Client: The target is a bacterial DinB-like domain-containing protein: MDRRQLLKRLEEAWEALKESYAGLSDAELLEPGVAGAWSVRDVIAHVTWWEEEALTHLPLILAGGRPPRYSVTYGGIDAFNARMTAQKKDLSLAEVMGQRDEVHRRLIAFIESAPGDQVSGETRFRRRLRLDTYGHYAKHARAIRNWREQSGRSSPRLRATRPGAASPRAPGH

The starting minibinder is: SDDSDDDDPDATPAERARRRYIVGREILLAIRSVREEFGPGALSPEEEETALRVALRSLPPAERDAQLALAQ

Predicted structure:
Amino acid sequence: MDRRQLLKRLEEAWEALKESYAGLSDAELLEPGVAGAWSVRDVIAHVTWWEEEALTHLPLILAGGRPPRYSVTYGGIDAFNARMTAQKKDLSLAEVMGQRDEVHRRLIAFIESAPGDQVSGETRFRRRLRLDTYGHYAKHARAIRNWREQSGRSSPRLRATRPGAASPRAPGH
Amino acid sequence: SDDSDDDDPDATPAERARRRYIVGREILLAIRSVREEFGPGALSPEEEETALRVALRSLPPAERDAQLALAQ
């Protein structure tokens, strides 16, 4: 897969993620329970955080270094994700959206600029990029779509009744 | 100049310079991010020295001091 094909796949997955929450109101973006306790806003902040992490890992890989291992430093990926969520907790929705766009543009510019043999080869760079980006966006897009279907948050306003029942939540997010 | 960027026959000299600038700057920002998150010594001295050397070679000489200051 060459750079152009990689960027196309990445941007398609990115747009599909944004489409998954298109049309939600601000209140709906902030509603908890989309993924565990997270709202869509929290998912957006989390995805941005992993793009920021890619902007740390990938340049170090290009320079022959190894990023620190989170399992050693934080006790695992879940603890690291909780720390990231806490650091972004006080951002407004507008700030989360602004960071989303700014970080994504910076990441794309970096991928466009990286050496071609790193991007298109079977490299640590390309494998890590998949994990932090298009392999990651699709998981969250699916979680948001499932939440919308089960909750009716953006389903047609013609749902006849909701007596005593939000749709049951899936256990174990 | 760095011949690794010359493998793109569609890139102009200005585009190659811009690409090297972006790579060098992101390496410096990555070093700063690791220091801020994990403290001094999070990279081995050898890893940090190598990454700094790669970054500075990627940056124009006139930009090196300014970009090092931003990575601080």

Consultant: All the structures and binding effects here come from computation, not from measurement.

Client: The binder's Ala30, in helix 1, sits against target Thr56, Pro59 and Leu60, and its loop residue Ala42 grazes target Pro68. How would an A30F/A42L mutant fare against the starting design, our first reference?

Consultant: Likely far worse. No reliable bound arrangement emerges, so there are no new contacts to read. A phenyl ring may not fit where alanine's methyl group sits, though the two mutations are not separated.

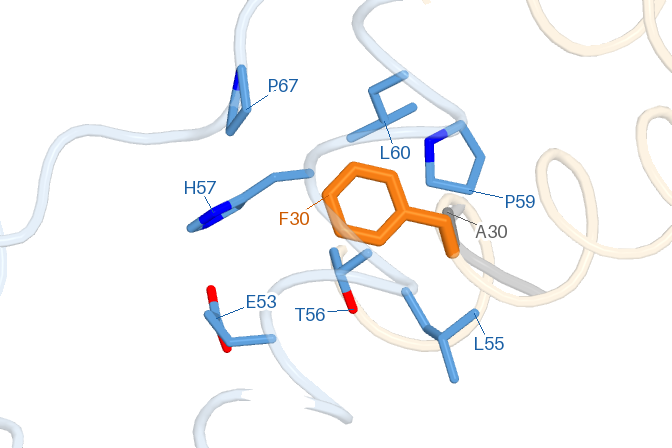
A30F laid onto the earlier pose near target Thr56, Pro59 and Leu60, with the old side chain gray, the new one orange and target residues blue. Each close-up shows one of several predicted models, with close polar atoms joined by dashes; the discussion ignores those that don't recur across predictions.

Client: Binder Glu37, in helix 1, hydrogen-bonds to target Tyr74 and forms a salt bridge with Arg83. Would you expect E37R to loosen the hold?

Consultant: No, it is predicted to tighten it. Arg37 forms salt bridges with target Glu52 and Glu53 and a backbone hydrogen bond to Tyr74, while binder Ser33 settles against target Thr56. A positive charge apparently suits this acidic patch. E37R joins the reference.

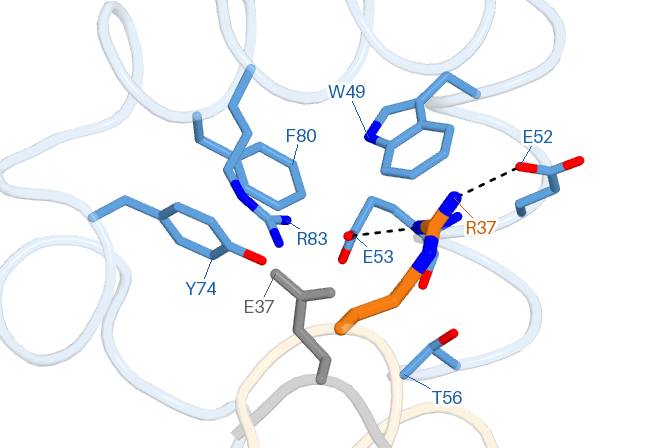
E37R among target Trp49, Glu52, Glu53, Tyr74 and Arg83.

Client: Binder Pro45 in helix 2 and Leu68 in helix 3 have no lasting target contact. Is P45E/L68E better, worse or a tie?

Consultant: A predicted tie. Neither glutamate engages the target, which probably explains the indifference. The reference stays.

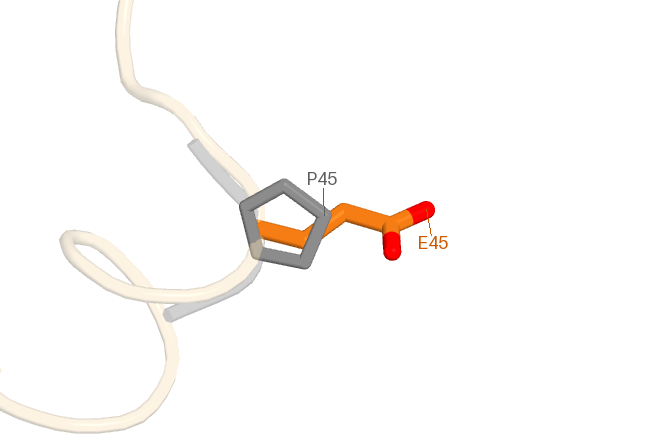
P45E, with no target residue near enough to draw.

Client: Binder Thr50, in helix 2, brushes target Ala63, while binder Ala66, in helix 3, lies off the interface. How would T50N/A66S compare?

Consultant: Likely better than the reference. Asn50 hydrogen-bonds to the backbone of target Ala63, and binder Val34 gains contact with target Leu60. The amide may reach that backbone more easily than threonine does, although Ser66, still without a partner, could contribute indirectly. Both mutations are kept.

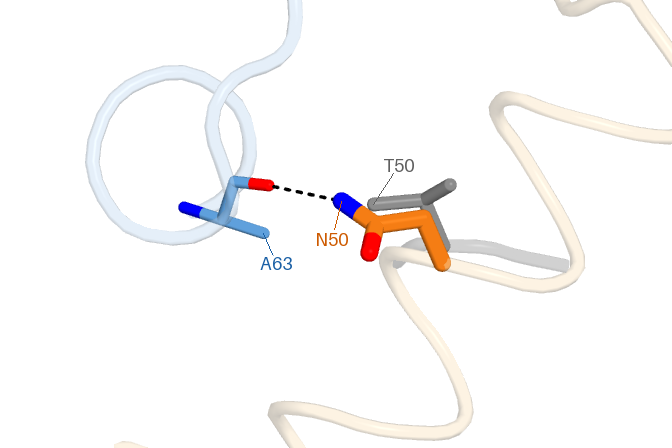
T50N beside target Ala63.

Client: Neither Arg35 in the binder's helix 1 nor Glu48 in its helix 2 holds on to the target. Would R35K/E48A weaken binding?

Consultant: Yes, the predicted loss is large. The new residues make no stable contacts either, but the binder shifts and its Arg37 stops packing against target Glu52. Losing Glu48 might alter the charge balance near target Arg66, but the contacts do not establish a cause. The mutant is dropped.

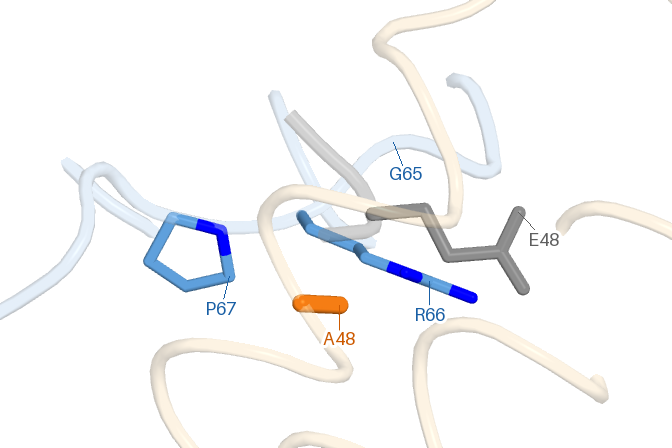
E48A near target Gly65, Arg66 and Pro67, with the old binder laid onto the new pose.

Client: Binder Glu15 and Arg35 in helix 1, and Gly41 in a loop, all lack a regular partner on the target. Better, worse or tie for E15Q/R35K/G41D?

Consultant: Better, by prediction, and all three enter the reference. The contacts do not explain it: none of the new residues engages the target, and binder Ile27, Arg37 and Leu43 each lose some packing. Since R35K is tolerated here, E48A becomes the likelier culprit in the previous mutant.

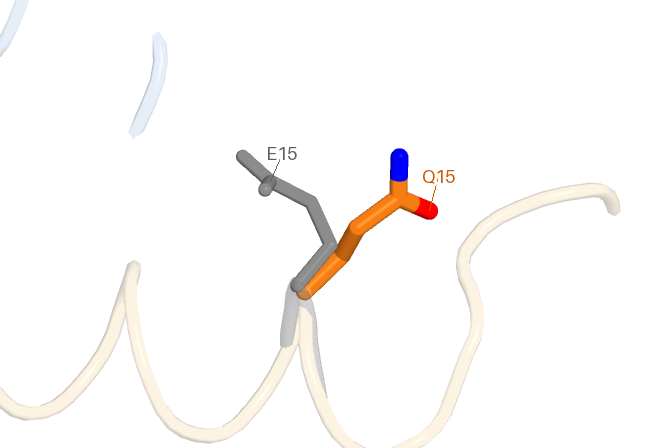
E15Q, with no target residue within drawing range.

Client: Binder Ser4, in the N-terminal loop, and Lys35 make no persistent contact. Were the binder to carry S4D/K35L, how would it fare?

Consultant: Likely far worse than the reference. Asp4 skims target Pro115 and Gly116, and Leu35 stays unengaged. Binder Asp3 comes close to target Asp117, and binder Asp5 loses its salt bridge to target Arg3. Repulsion between acids or an exposed leucine could be responsible.

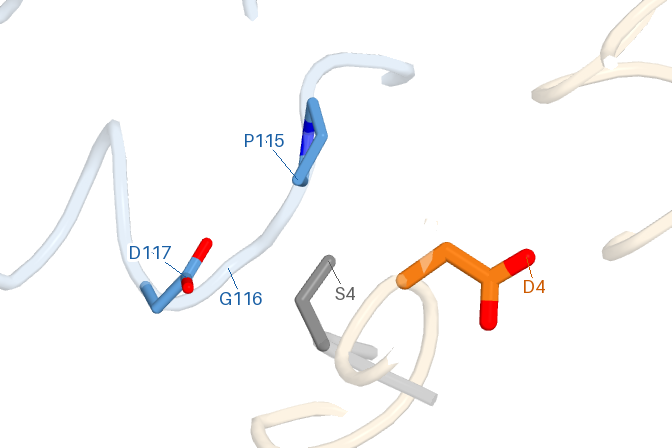
S4D near target Pro115, Gly116 and Asp117.

Client: In helix 1, binder Glu26 lies against target Pro59 and Phe110 and forms a salt bridge with Arg106, while binder Phe38 nestles among target His57, Pro68, Tyr70, Thr73 and Tyr74. Binder Val54, in helix 2, meets target Ala63. Would E26W/F38L/V54W loosen the grip?

Consultant: Yes, greatly, in the prediction. Trp26 adds target Leu55 but gives up the salt bridge. Leu38 keeps target Pro68 and Tyr74 and reaches Phe80, but loses His57, Tyr70 and Thr73. Trp54 still meets only Ala63. The lost charge pair and aromatic packing are both plausible causes.

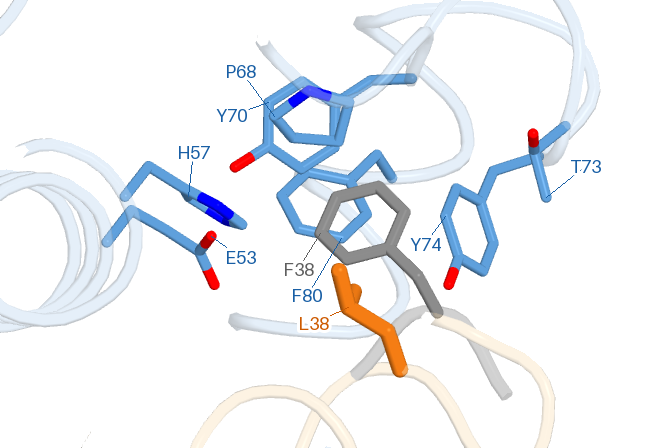
F38L among target His57, Pro68, Tyr70, Thr73, Tyr74 and Phe80.

Client: The binder's loop residue Asp7 pairs with target Arg3 and hydrogen-bonds to Ser120, and its Arg19, in helix 1, rests on target Ser113. How would you tag D7E/R19Q: better, worse or tie?

Consultant: An expected tie, so neither is kept. Glu7 disengages, and binder Asp5 also lets go of Arg3. Gln19 keeps Ser113 and hydrogen-bonds to the backbone of target Glu112, while binder Ile22 gains target Ala109. Gains and losses may cancel, or may all matter little.

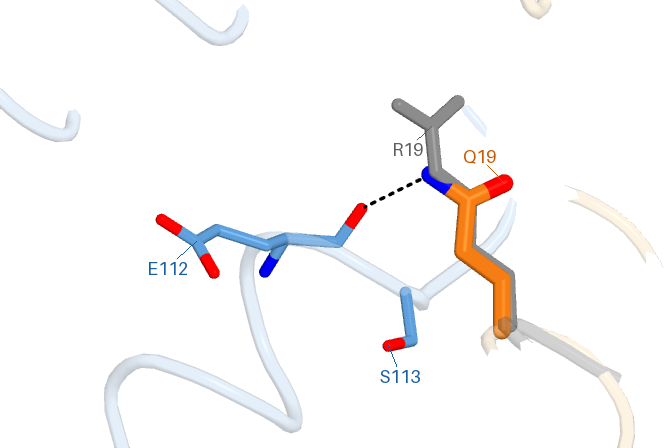
R19Q beside target Glu112 and Ser113.

Client: Binder Asp7 and Glu26 pair with target Arg3 and Arg106 respectively, and the binder's loop residue Leu43 just reaches target Leu60. How would D7N/E26M/L43Y do?

Consultant: Likely worse than the reference. Asn7 has no partner, and Met26 touches target Leu55, Pro59 and Phe110 but not Arg106. Tyr43 lies against target Leu60 and Arg66, hydrogen-bonding to the latter's backbone. The added packing seemingly cannot repay the lost salt bridges.

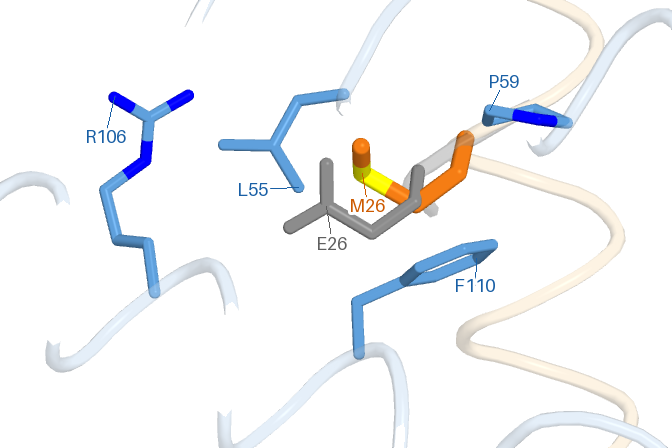
E26M with target Leu55, Pro59, Arg106 and Phe110.

Client: Binder Ile27, in helix 1, leans on target Pro59, and binder Phe38 occupies its aromatic pocket. Binder Asn50 by now only grazes target Ala63. Should I27Q/F38I/N50Y weaken the hold?

Consultant: Yes, it is predicted to be far weaker, with no dependable placement on the target. Branched isoleucine may fill the pocket poorly, glutamine puts a polar group at a nonpolar contact, and tyrosine adds bulk. Any of these could be at fault.

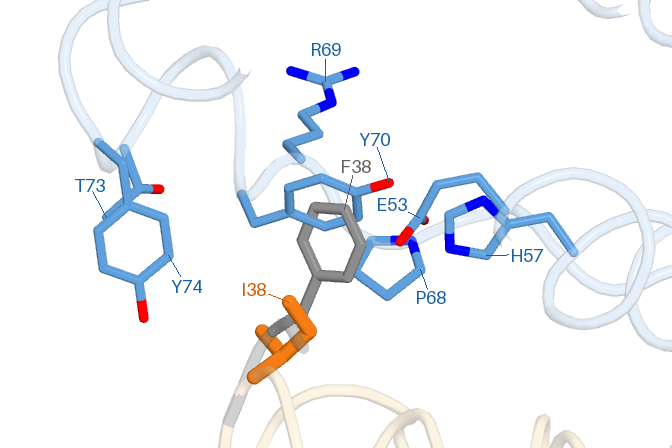
F38I with target His57, Pro68, Tyr70, Thr73 and Tyr74.

Client: The binder's loop residue Asp5 forms a salt bridge with target Arg3. Is D5Q better, worse or a tie?

Consultant: A computed tie, leaving the reference unchanged. Gln5 makes no lasting contact, while binder Arg37 regains packing against target Glu53. This salt bridge looks dispensable, perhaps because it is exposed on a flexible loop.

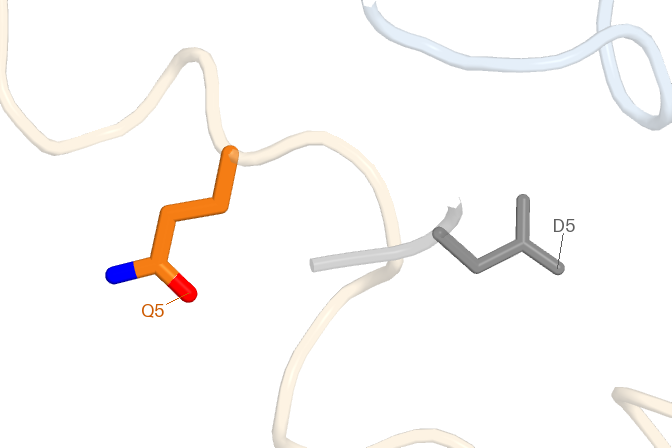
D5Q, with the old binder laid onto the new pose and no target residue close enough to draw.

Client: Take binder Asp5 and Glu26, paired with target Arg3 and Arg106, and binder Asn50, at the edge of target Ala63. Where would D5E/E26I/N50G stand?

Consultant: Likely far below the reference. Glu5 only brushes target Gly116 and Asp117, Ile26 keeps Pro59 and Phe110 but loses Arg106, and Gly50 remains marginal. Given the D5Q tie, I suspect the broken Arg106 pairing, or glycine destabilizing helix 2.

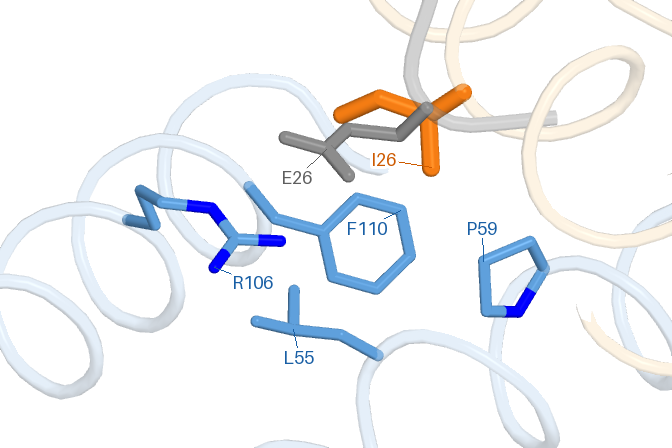
E26I with target Leu55, Pro59, Arg106 and Phe110.

Client: Binder Leu29, in helix 1, makes glancing contact with target Arg106. Would you expect L29E to loosen binding?

Consultant: Yes, the modelled hold loosens. Glu29 also just skims Arg106 and forms no salt bridge, so the contacts offer little explanation. It may repel binder Glu26, one helical turn away.

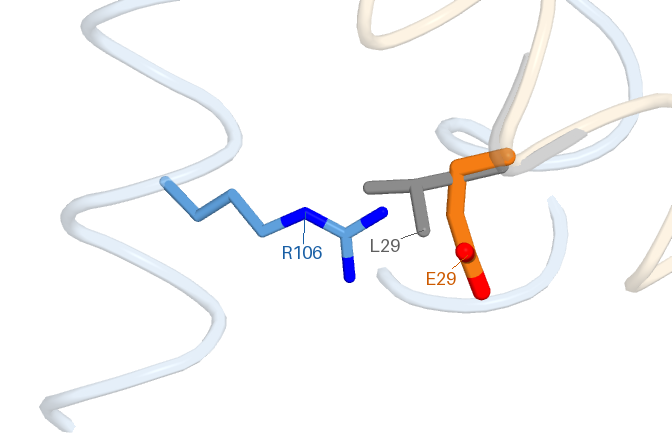
L29E near target Arg106.

Client: With binder Glu26 bridging to target Arg106 and binder Leu29 at its fringe, is E26H/L29E better, worse or a tie?

Consultant: Worse, by a large predicted margin. His26 retains target Pro59 and Phe110, but neither new residue holds Arg106, and binder Ser33 loses its hydrogen bond to target Thr56. The drop exceeds that of L29E alone, suggesting that replacing Glu26 carries its own cost.

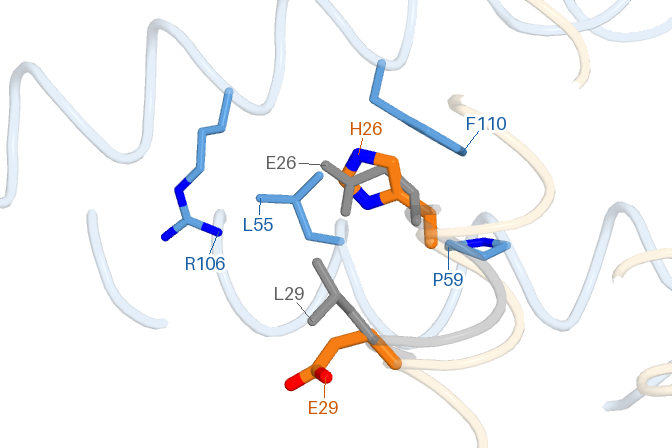
E26H/L29E with target Leu55, Pro59, Arg106 and Phe110.

Client: Binder Ile22, in helix 1, rests against target Ser113. How would the binder fare with I22E?

Consultant: Likely worse than the reference. Glu22 hardly reaches Ser113, and binder Asp5 parts from target Arg3. Probably a charged group, costly to strip of water, is a poor substitute for nonpolar packing here.

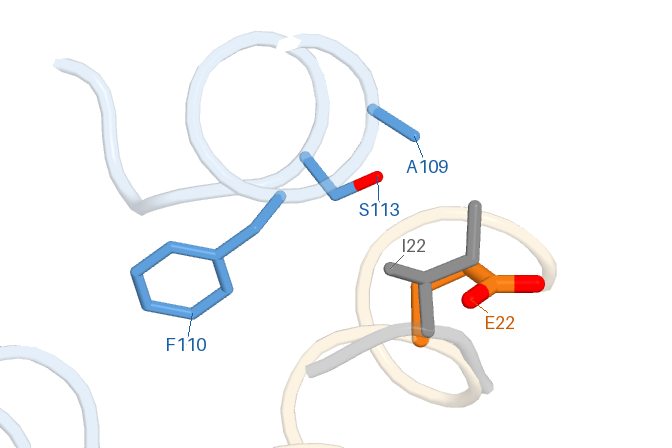
I22E near target Ala109, Phe110 and Ser113.

Client: Which design comes out best overall?

Consultant: The one carrying E15Q/R35K/E37R/G41D/T50N/A66S. It is predicted to bind far better than the start, with a confidently modelled interface: SDDSDDDDPDATPAQRARRRYIVGREILLAIRSVKERFGPDALSPEEEENALRVALRSLPPAERDSQLALAQ

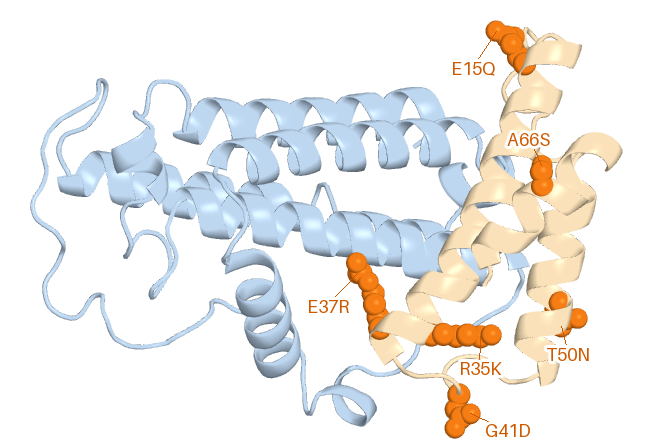
The whole final complex, with the target pale blue, the binder pale orange and side chains that differ from the start as orange spheres.

Client: What does this target want from a binder?

Consultant: The predictions favor an interface carried by helix 1, with a nonpolar middle between two charged anchors: binder Glu26 facing target Arg106, and binder Arg37 facing target Glu52 and Glu53. Between them, the binder's Ile27, small Ala30 and Val34 cover target Thr56, Pro59, Leu60 and Pro68, and its Ser33 hydrogen-bonds to Thr56. On the flanks, they favor nonpolar Ile22 against target Ser113 and aromatic Phe38 among target His57, Tyr70 and Tyr74. Binder Asn50 may help near target Ala63. The evidence for positions 27, 30, 38 and 50 comes only from combined mutations.

They disfavor glutamate at binder positions 22 and 29, and probably bulk at 30 or an aliphatic residue at 38. Every mutant replacing Glu26 does worse, though each carries other changes. The loop's salt bridges to target Arg3 appear expendable, but the one to Arg106 is best not traded for extra packing.